# Designing a minibinder against a VOC domain protein

The target is a VOC domain-containing protein from Bacillales.

Target sequence: MKTPIQNRIHTIFIHVSDLKASAHWYADLLGQEVDLDDVTRPVHTIPVADYTSLTLDAGPEGEHKDIVPARFPIFNFHADDIHEAHGYVEGIGIEVVQPITSFDDFSFFTVKDPDGHLIMICTG

Starting binder sequence: QPSYPPTEEDKQSAIAWLSFIADQVTNEEKLRELIKEQSADFSDADKKEITRTVIEHFKERNAQ

Folding the sequences together gives this model.
């Protein structure tokens, strides 16, 4: 039976402690520009595809989040060339916490965002 | 590396993520190396459970 639900992820929510710092970090990761004056609590949304976005959630002014990142990545970004992607993130000062691991047809590495969230980049 | 001891939830997350990797690959030896690396902070009992579960998943998928 055909579902009325489209087969795409619309939004992934990422809990952050410093909304402006995280907005800048994700913009750098994804090669996007951001005007930090437009980045205000409680949330900031970053487009990653036509119908898919990341929403950084810092909560309302005055909220302090006790962020405990998942111990393993809960989603990943794709790159066609893992070595090119790795060189890019290192070149802009992003911390690589899992170096390139390569299998024959699948390679990945993992970086850490400002709150310690693990962001996996993979081929495939 | 996290600065806290792994929890039961962390063990289940390790199994899930490593099983996702296992779905992407065919080299069992290299998968076992990754499991060992990623489970280093777990107890010996949890390391054995993570390895057994992920490798059983890997073998079941590759038998298809």
């Amino acid at each position: 039976m055909k579902t009325p639900i489209q087969n795409r992820i619309h939004t992934i929510f990422i809990h952050v402690s410093d909304l402006k710092a995280s907005a800048h970090w994700y913009a750098d990761l994804l090669g996007q520009e951001v005007d930090l004056d437009d980045v205000t609590r409680p949330v900031h949304t970053i487009p990653v595809a036509d119908y898919t976005s990341l929403t950084l959630d810092a909560g309302p002014e005055g909220e302090h989040k006790d962020i405990v990142p998942a111990r393993f990545p809960i989603f990943n970004f794709h790159a066609d060339d893992i070595h090119e992607a790795h060189g890019y993130v290192e070149g802009i000062g992003i911390e690589v916490v899992q170096p390139i691991t390569s299998f024959d047809d699948f390679s990945f590495f993992t970086v850490k965002d400002p709150d310690g969230h693990l962001i996996m980049i993979c081929t495939g | 590396q996290p600065s806290y001891p792994p929890t039961e939830e962390d063990k289940q997350s390790a199994i899930a993520w490593l099983s996702f990797i296992a779905d992407q690959v065919t080299n069992e030896e290299k998968l076992r190396e990754l499991i060992k690396e990623q489970s280093a902070d777990f107890s010996d009992a949890d390391k054995k459970e993570i390895t057994r579960t992920v490798i059983e998943h890997f073998k079941e998928r590759n038998a298809q």

Structures and outcomes alike are computed rather than measured, with the effects of edits inferred from the predicted interface.

## Helix 1 and the target's Phe72 loop

Problem: Design 1 changes binder proline 2 to lysine, tryptophan 17 to phenylalanine and glutamate 37 to phenylalanine. Pro2, in the opening loop, rests against target Arg71. Trp17, on helix 1, meets target Phe72, Pro73, Phe108 and Met120, while Glu37, on helix 2, grazes target Gln98. Does the binder hold on any differently?

Solution: Yes, it is predicted to lose much of its hold, and no reliable pose emerges. The smaller ring may underfill a hydrophobic patch, but the three edits cannot be separated. The starting design remains the incumbent, the best so far.

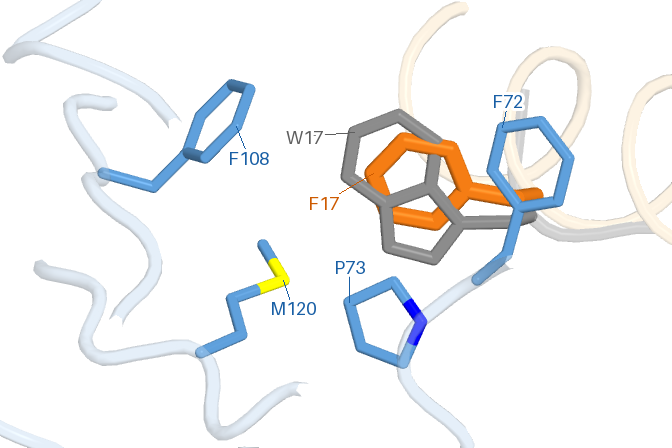
Binder tryptophan 17 (old side chain, gray) to phenylalanine (new, orange), with target Phe72, Pro73, Phe108 and Met120 (blue). Only one of the repeated predictions is pictured each time, with dashes for its possible hydrogen bonds; a bond that most other predictions lack is treated as absent in the text.

Problem: Design 2 repeats tryptophan 17 to phenylalanine, adding leucine 31 to lysine and glutamine 38 to phenylalanine on helix 2. Leu31 brushes target Phe103, and Gln38 hydrogen-bonds to target Gln98. Is this set affinity-enhancing, affinity-reducing or affinity-neutral?

Solution: Strongly affinity-reducing, by prediction, with the binder's placement uncertain. The repeated edit is a suspect, although phenylalanine at 38 also cannot make glutamine's hydrogen bond.

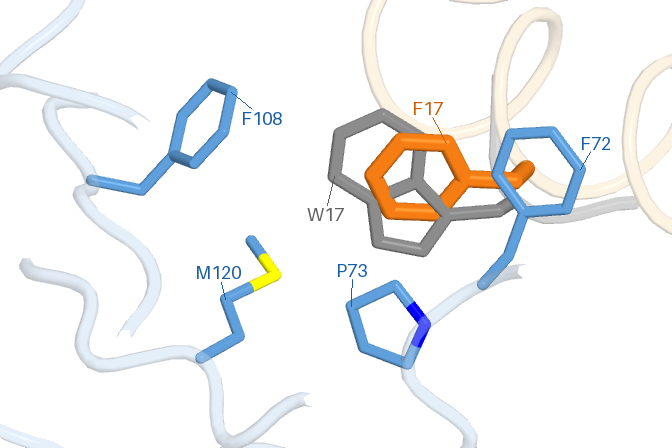
Tryptophan 17 to phenylalanine, beside target Phe72, Pro73, Phe108 and Met120.

Problem: Design 3 changes aspartate 10 to leucine, alanine 14 to leucine and lysine 30 to proline. On helix 1, Asp10 forms a salt bridge with target Arg71, and Ala14 touches target Phe72. On helix 2, Lys30 hydrogen-bonds to the target's Ser102 backbone and lies against its Phe103. Should these edits enter affinity maturation?

Solution: No; they severely undermine predicted binding and leave no dependable pose. A lost charge pair, crowding at 14 and a helix-distorting proline are all plausible causes.

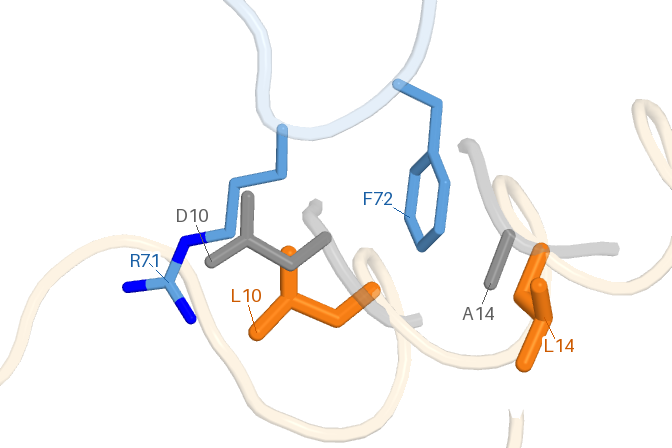
Aspartate 10 to leucine and alanine 14 to leucine, with target Arg71 and Phe72.

Problem: Design 4 changes proline 2 to tyrosine, tryptophan 17 to tyrosine and serine 19 to glycine. Pro2 touches target Arg71, Trp17 covers the target's Phe72 patch, and Ser19, on helix 1, has no steady target partner. Does the binder's grip change?

Solution: Yes, it is predicted to hold on better, and all three edits carry forward in the new incumbent. Tyr2 adds a hydrogen bond to the target's Arg71 backbone. Tyr17 keeps target Phe72, Pro73 and Met120 but gives up Phe108. Further along helix 1, Phe20 gains target Phe106 and Met120, and Ile21 also reaches Met120. The helix may be settling more snugly, though no single edit can take the credit.

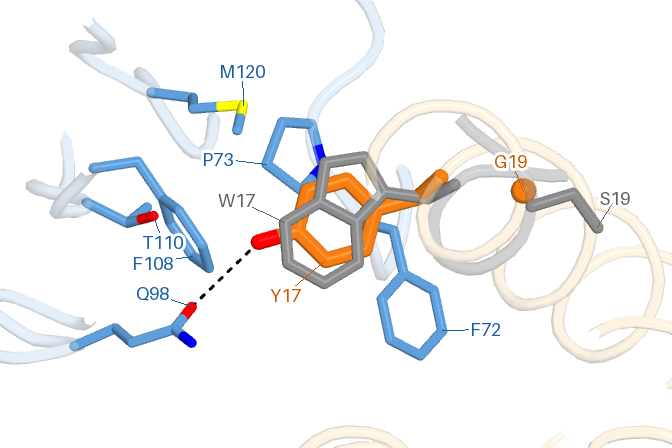
Tryptophan 17 to tyrosine and serine 19 to glycine, with target Phe72, Pro73, Phe108 and Met120.

## Around target Phe106 and Gln98

Problem: Design 5 changes alanine 14 to leucine, phenylalanine 20 to tyrosine and glutamine 24 to isoleucine, all on helix 1. Ala14 meets target Phe72, Phe20 meets target Phe106 and Met120, and Gln24 leans on that same Phe106. Do these edits enhance affinity, reduce it or leave it alone?

Solution: They sharply reduce predicted affinity, and the complex is poorly defined. Leucine may be too bulky at 14, or tyrosine's hydroxyl costly to bury among nonpolar side chains.

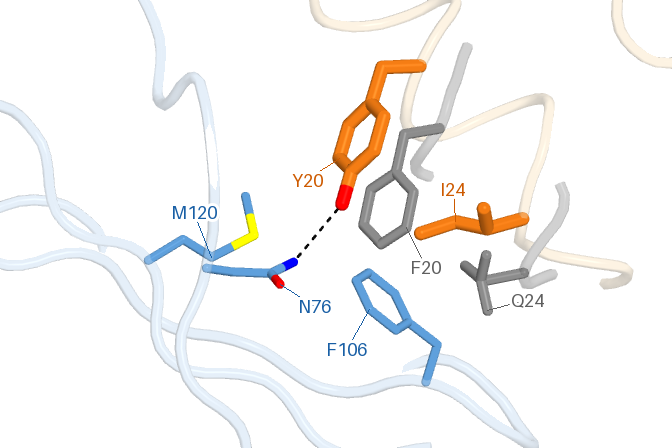
Phenylalanine 20 to tyrosine and glutamine 24 to isoleucine, with target Asn76, Phe106 and Met120.

Problem: Design 6 changes tyrosine 2 to lysine, glutamine 24 to methionine and glutamine 38 to glutamate. Tyr2 hydrogen-bonds to target Arg71, Gln24 touches target Phe106, and Gln38 now only skims target Phe72 and Gln98. Do these belong in a maturation round?

Solution: No; modelled binding falls steeply, without a trustworthy pose. Lysine replaces an aromatic contact with a positive charge near the target's arginine, which may repel it.

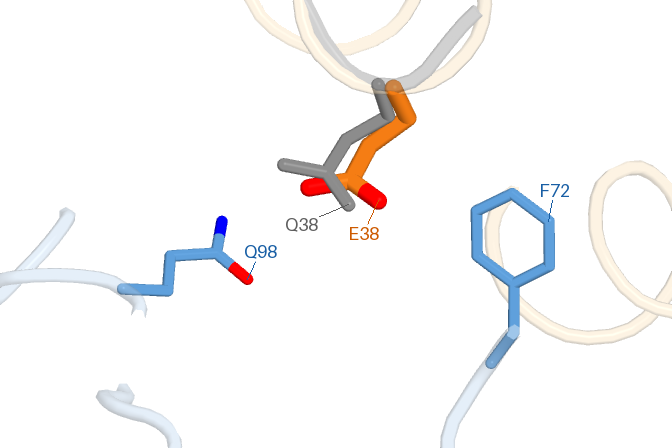
Glutamine 38 to glutamate, laid onto the earlier design's pose, with target Phe72 and Gln98.

Problem: Design 7 changes isoleucine 21 to valine, glutamine 24 to leucine and leucine 31 to asparagine. Ile21 nestles among target Phe103, Phe106, Phe108 and Met120. Gln24 meets target Phe106, and Leu31 grazes target Phe103. Is the hold any different?

Solution: Yes, it is predicted to be far weaker, and the new contacts cannot be read reliably. Valine may leave a gap in the aromatic cluster, while asparagine makes its edge more polar.

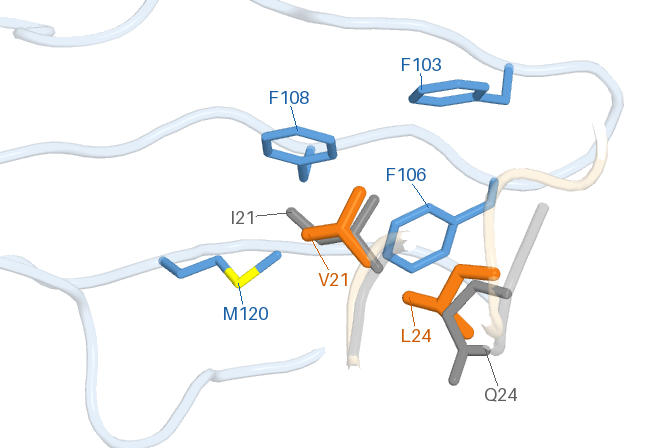
Isoleucine 21 to valine and glutamine 24 to leucine, laid onto the earlier pose, with target Phe103, Phe106, Phe108 and Met120.

Problem: Design 8 changes aspartate 10 to serine, leucine 31 to valine and glutamine 38 to asparagine. Asp10 pairs with target Arg71; Leu31 lightly touches target Phe103, as Gln38 does target Phe72 and Gln98. How would you categorise the effect on affinity?

Solution: Heavily affinity-reducing in the prediction, with no settled pose. Losing the salt bridge is a likely contributor, as in design 3, though neither design isolates it.

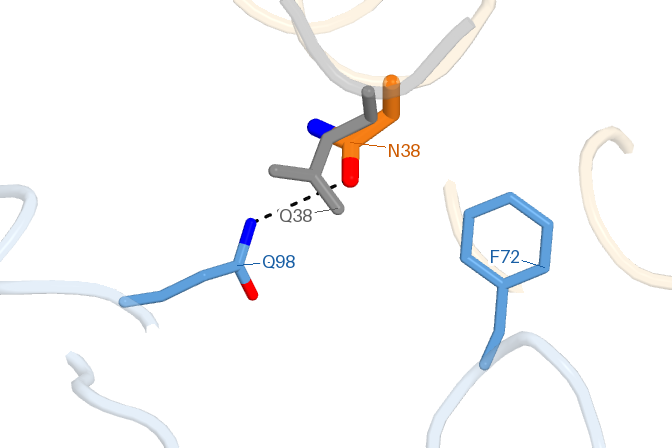
Glutamine 38 to asparagine, with target Phe72 and Gln98.

## The face formed by target Phe103 and Phe108

Problem: Design 9 changes proline 6 to histidine, phenylalanine 20 to threonine and leucine 34 to threonine. Loop residue Pro6 lies against target Arg71, Phe20 against target Phe106 and Met120, and Leu34, on helix 2, against target Phe103 and Phe108. Should this set go forward?

Solution: No; computed binding is much poorer, and the binder cannot be placed with confidence. Two small, polar threonines probably cover the hydrophobic surface badly.

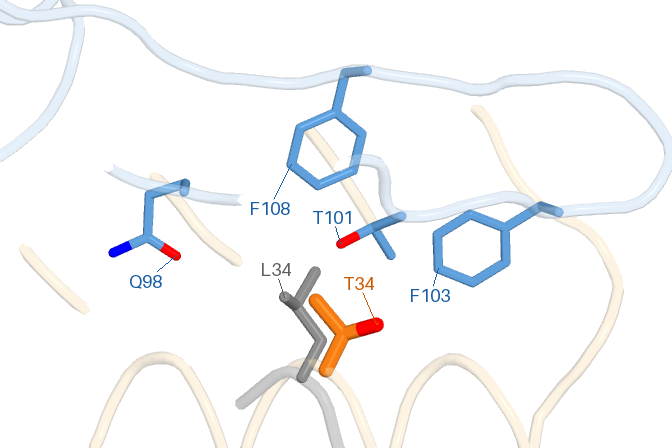
Leucine 34 to threonine, with target Gln98, Thr101, Phe103 and Phe108.

Problem: Design 10 changes proline 5 to methionine, glutamine 24 to methionine and leucine 34 to phenylalanine. Loop residue Pro5 brushes target Arg71, Gln24 meets target Phe106, and Leu34 meets target Phe103 and Phe108. Does swapping these in alter the grip?

Solution: Yes, the predicted grip loosens greatly, leaving the pose unresolved. All three replacements are hydrophobic, so shape may matter: a ring could crowd position 34, and losing proline could slacken the loop.

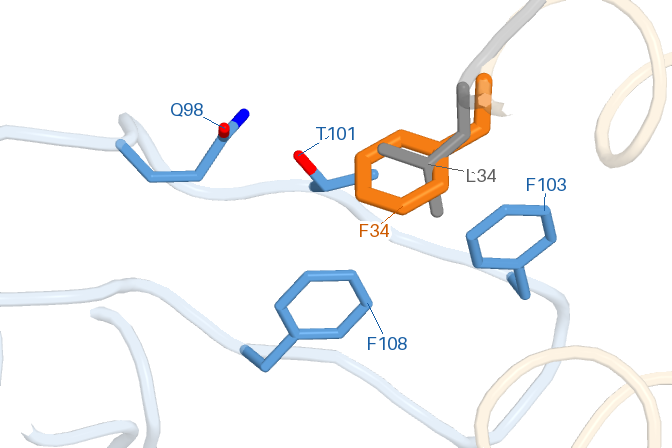
Leucine 34 to phenylalanine, with target Gln98, Thr101, Phe103 and Phe108.

Problem: Design 11 changes glutamine 24 to histidine, lysine 30 to methionine and glutamine 38 to leucine. Gln24 touches target Phe106, Lys30 engages target Ser102 and Phe103, and Gln38 skims target Phe72 and Gln98. Enhancing, reducing or neutral?

Solution: Reducing, by a wide predicted margin. His24 and Leu38 keep their predecessors' contacts. Met30 still touches target Phe103 but loses the hydrogen bond to the Ser102 backbone. Binder Ile21 also parts from target Met120, and binder Val25 from target Phe106. The missing bond and looser packing may together explain the drop.

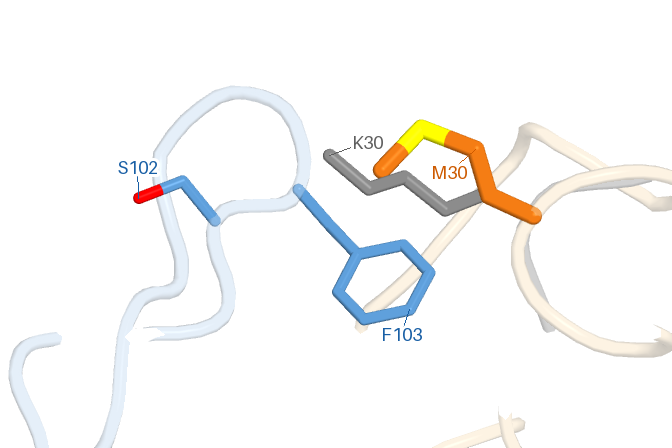
Lysine 30 to methionine, with target Ser102 and Phe103.

Problem: Design 12 changes tyrosine 4 to phenylalanine, isoleucine 21 to alanine and glutamine 24 to asparagine. Loop residue Tyr4 hydrogen-bonds through its backbone to target Arg71, Ile21 fills the target's aromatic cluster, and Gln24 meets target Phe106. Are these worth taking into maturation?

Solution: No; expected binding suffers badly, and no credible pose appears. Alanine removes most of a centrally placed side chain, making position 21 the likeliest cause.

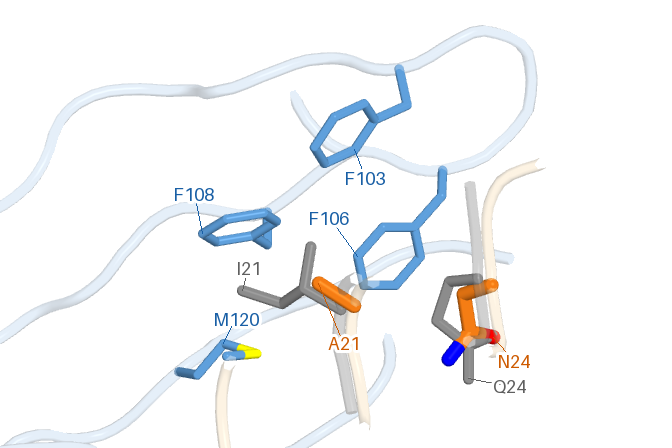
Isoleucine 21 to alanine and glutamine 24 to asparagine, with target Phe103, Phe106, Phe108 and Met120.

Problem: Design 13 changes tyrosine 17 to aspartate, lysine 30 to leucine and leucine 34 to isoleucine. Tyr17 covers target Phe72, Pro73 and Met120, Lys30 engages target Ser102 and Phe103, and Leu34 meets target Phe103 and Phe108. Does the binder hold differently?

Solution: Yes, its modelled hold is far poorer and its position doubtful. Aspartate would put a charge against a nonpolar patch, and leucine cannot supply lysine's hydrogen bond; either could contribute.

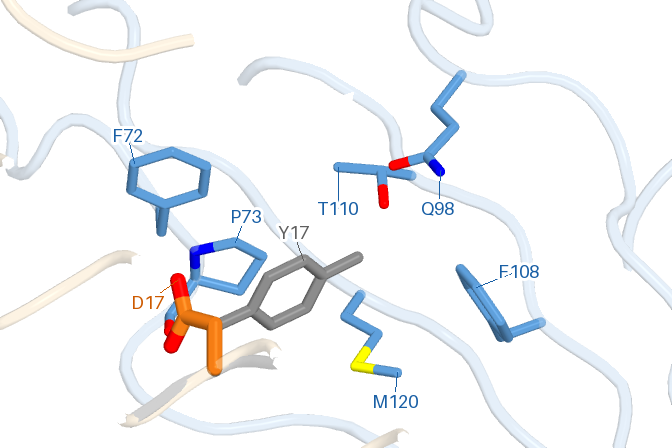
Tyrosine 17 to aspartate, laid onto the earlier pose, with target Phe72, Pro73, Phe108 and Met120.

## Target Arg71 and the Met120 strand

Problem: Design 14 changes tyrosine 4 to glutamine, tyrosine 17 to phenylalanine and phenylalanine 20 to glutamine. Tyr4's backbone bonds to target Arg71, Tyr17 touches target Phe72, Pro73 and Met120, and Phe20 touches target Phe106 and Met120. Which affinity category fits?

Solution: Affinity-reducing, with a large predicted loss. Gln4 keeps the backbone bond and Phe17 keeps tyrosine's partners, but Gln20 leaves target Phe106 and scarcely reaches Met120. Binder Tyr2 loses its hydrogen bond, and Ile21 loses target Met120. New contacts from binder Glu37 to target Gln98 and binder Gln38 to target Phe72 do not compensate. Losing the ring at 20 seems important, although every design carrying Phe17 also fares badly, for reasons these contacts do not reveal.

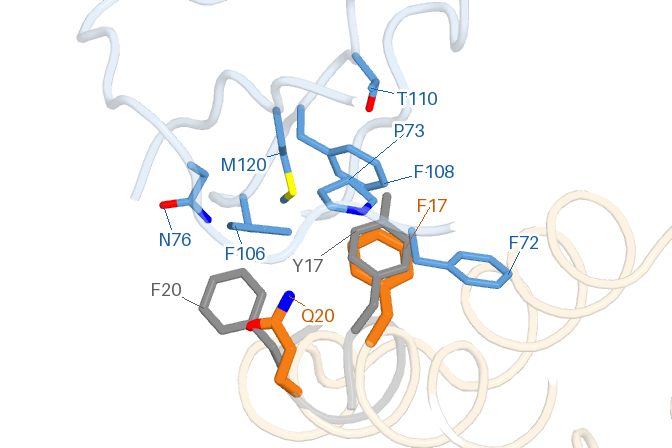
Tyrosine 17 to phenylalanine and phenylalanine 20 to glutamine, with target Phe72, Pro73, Phe106 and Met120.

Problem: Design 15 changes serine 13 to glycine, glutamine 24 to asparagine and phenylalanine 58 to leucine. Ser13, on helix 1, grazes target Phe72, Gln24 meets target Phe106, and Phe58, on helix 3, makes no lasting target contact. Should these enter affinity maturation?

Solution: Yes; they boost predicted binding, and all three pass into the new incumbent. The edited positions keep the same contacts. Elsewhere, binder Pro5 gains a backbone hydrogen bond to target Arg71, Phe20 reaches target Cys122 and Leu31 settles onto target Phe103, while Leu34 leaves target Phe108. A small repositioning may be responsible, but the contacts do not show which edit drives it. Asn24 is evidently tolerated here, which points to its companion edits in design 12.

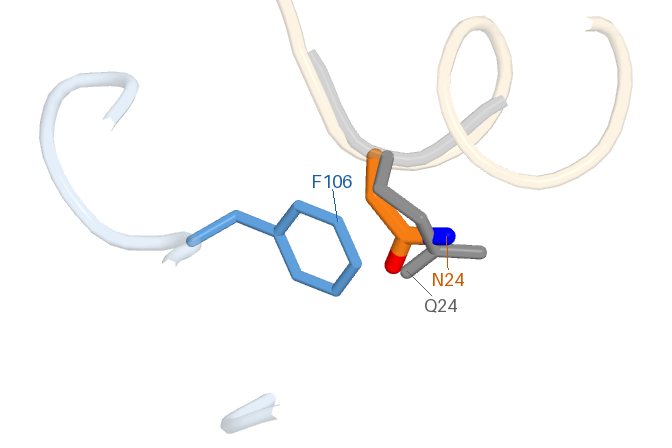
Glutamine 24 to asparagine, with target Phe106.

Problem: Design 16 changes proline 5 to tyrosine, proline 6 to glutamate and phenylalanine 20 to leucine. Both prolines engage target Arg71, and Phe20 spans target Phe106, Met120 and Cys122. Does the hold change?

Solution: Yes, it is predicted to weaken drastically, with no clear bound arrangement. The loop may become too flexible without its prolines, and leucine may not match the ring's reach.

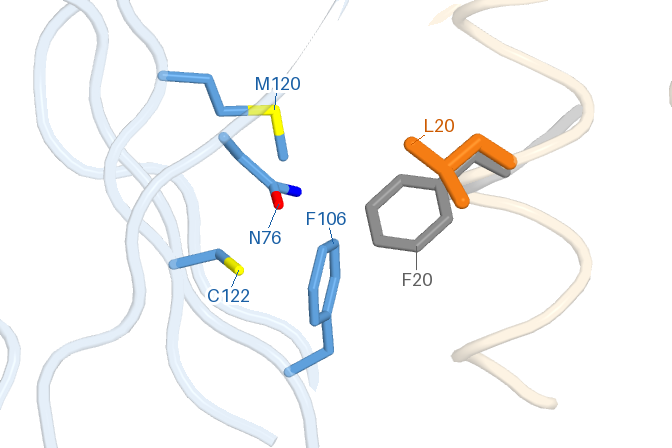
Phenylalanine 20 to leucine, with target Asn76, Phe106, Met120 and Cys122.

## The whole interface

The best overall is design 15, which includes the edits of design 4 and is predicted to bind far better than the start, with a confidently modelled interface.

Final binder sequence: QYSYPPTEEDKQGAIAYLGFIADNVTNEEKLRELIKEQSADFSDADKKEITRTVIEHLKERNAQ

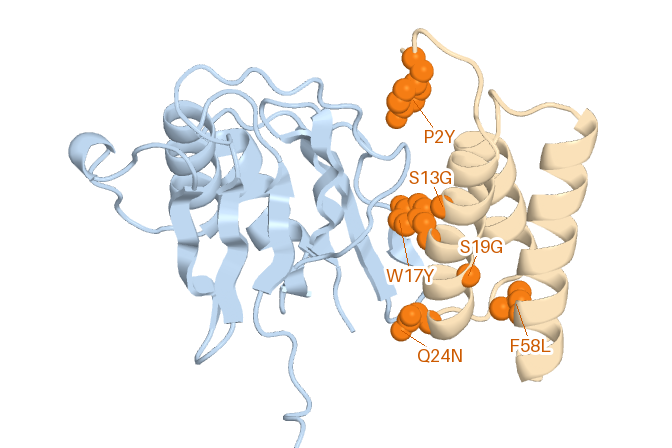
The final complex, with the target pale blue, the binder pale orange and side chains that differ from the start as orange spheres.

Because the edits come in groups, preferences at single positions remain inferences. The predictions favor a closely fitted hydrophobic face on binder helix 1: small Ala14 and aromatic Tyr17 against target Phe72, with Phe20 and Ile21 covering the area around target Phe106 and Met120. Binder Val25, Leu31 and Leu34 add nonpolar cover for target Phe103, and the best designs keep an amide at position 24.

Around that core, they favor polar anchors. Target Arg71 pairs with binder Asp10 and Asp41 and is held by the tyrosine- and proline-rich opening loop, while binder Lys30 and Gln38 hydrogen-bond to the target's Ser102 backbone and Gln98, respectively. The predictions disfavor sets that shrink Ile21, replace Phe20 or Leu34, put phenylalanine or aspartate at 17, or remove the charged side chains at 10 and 30.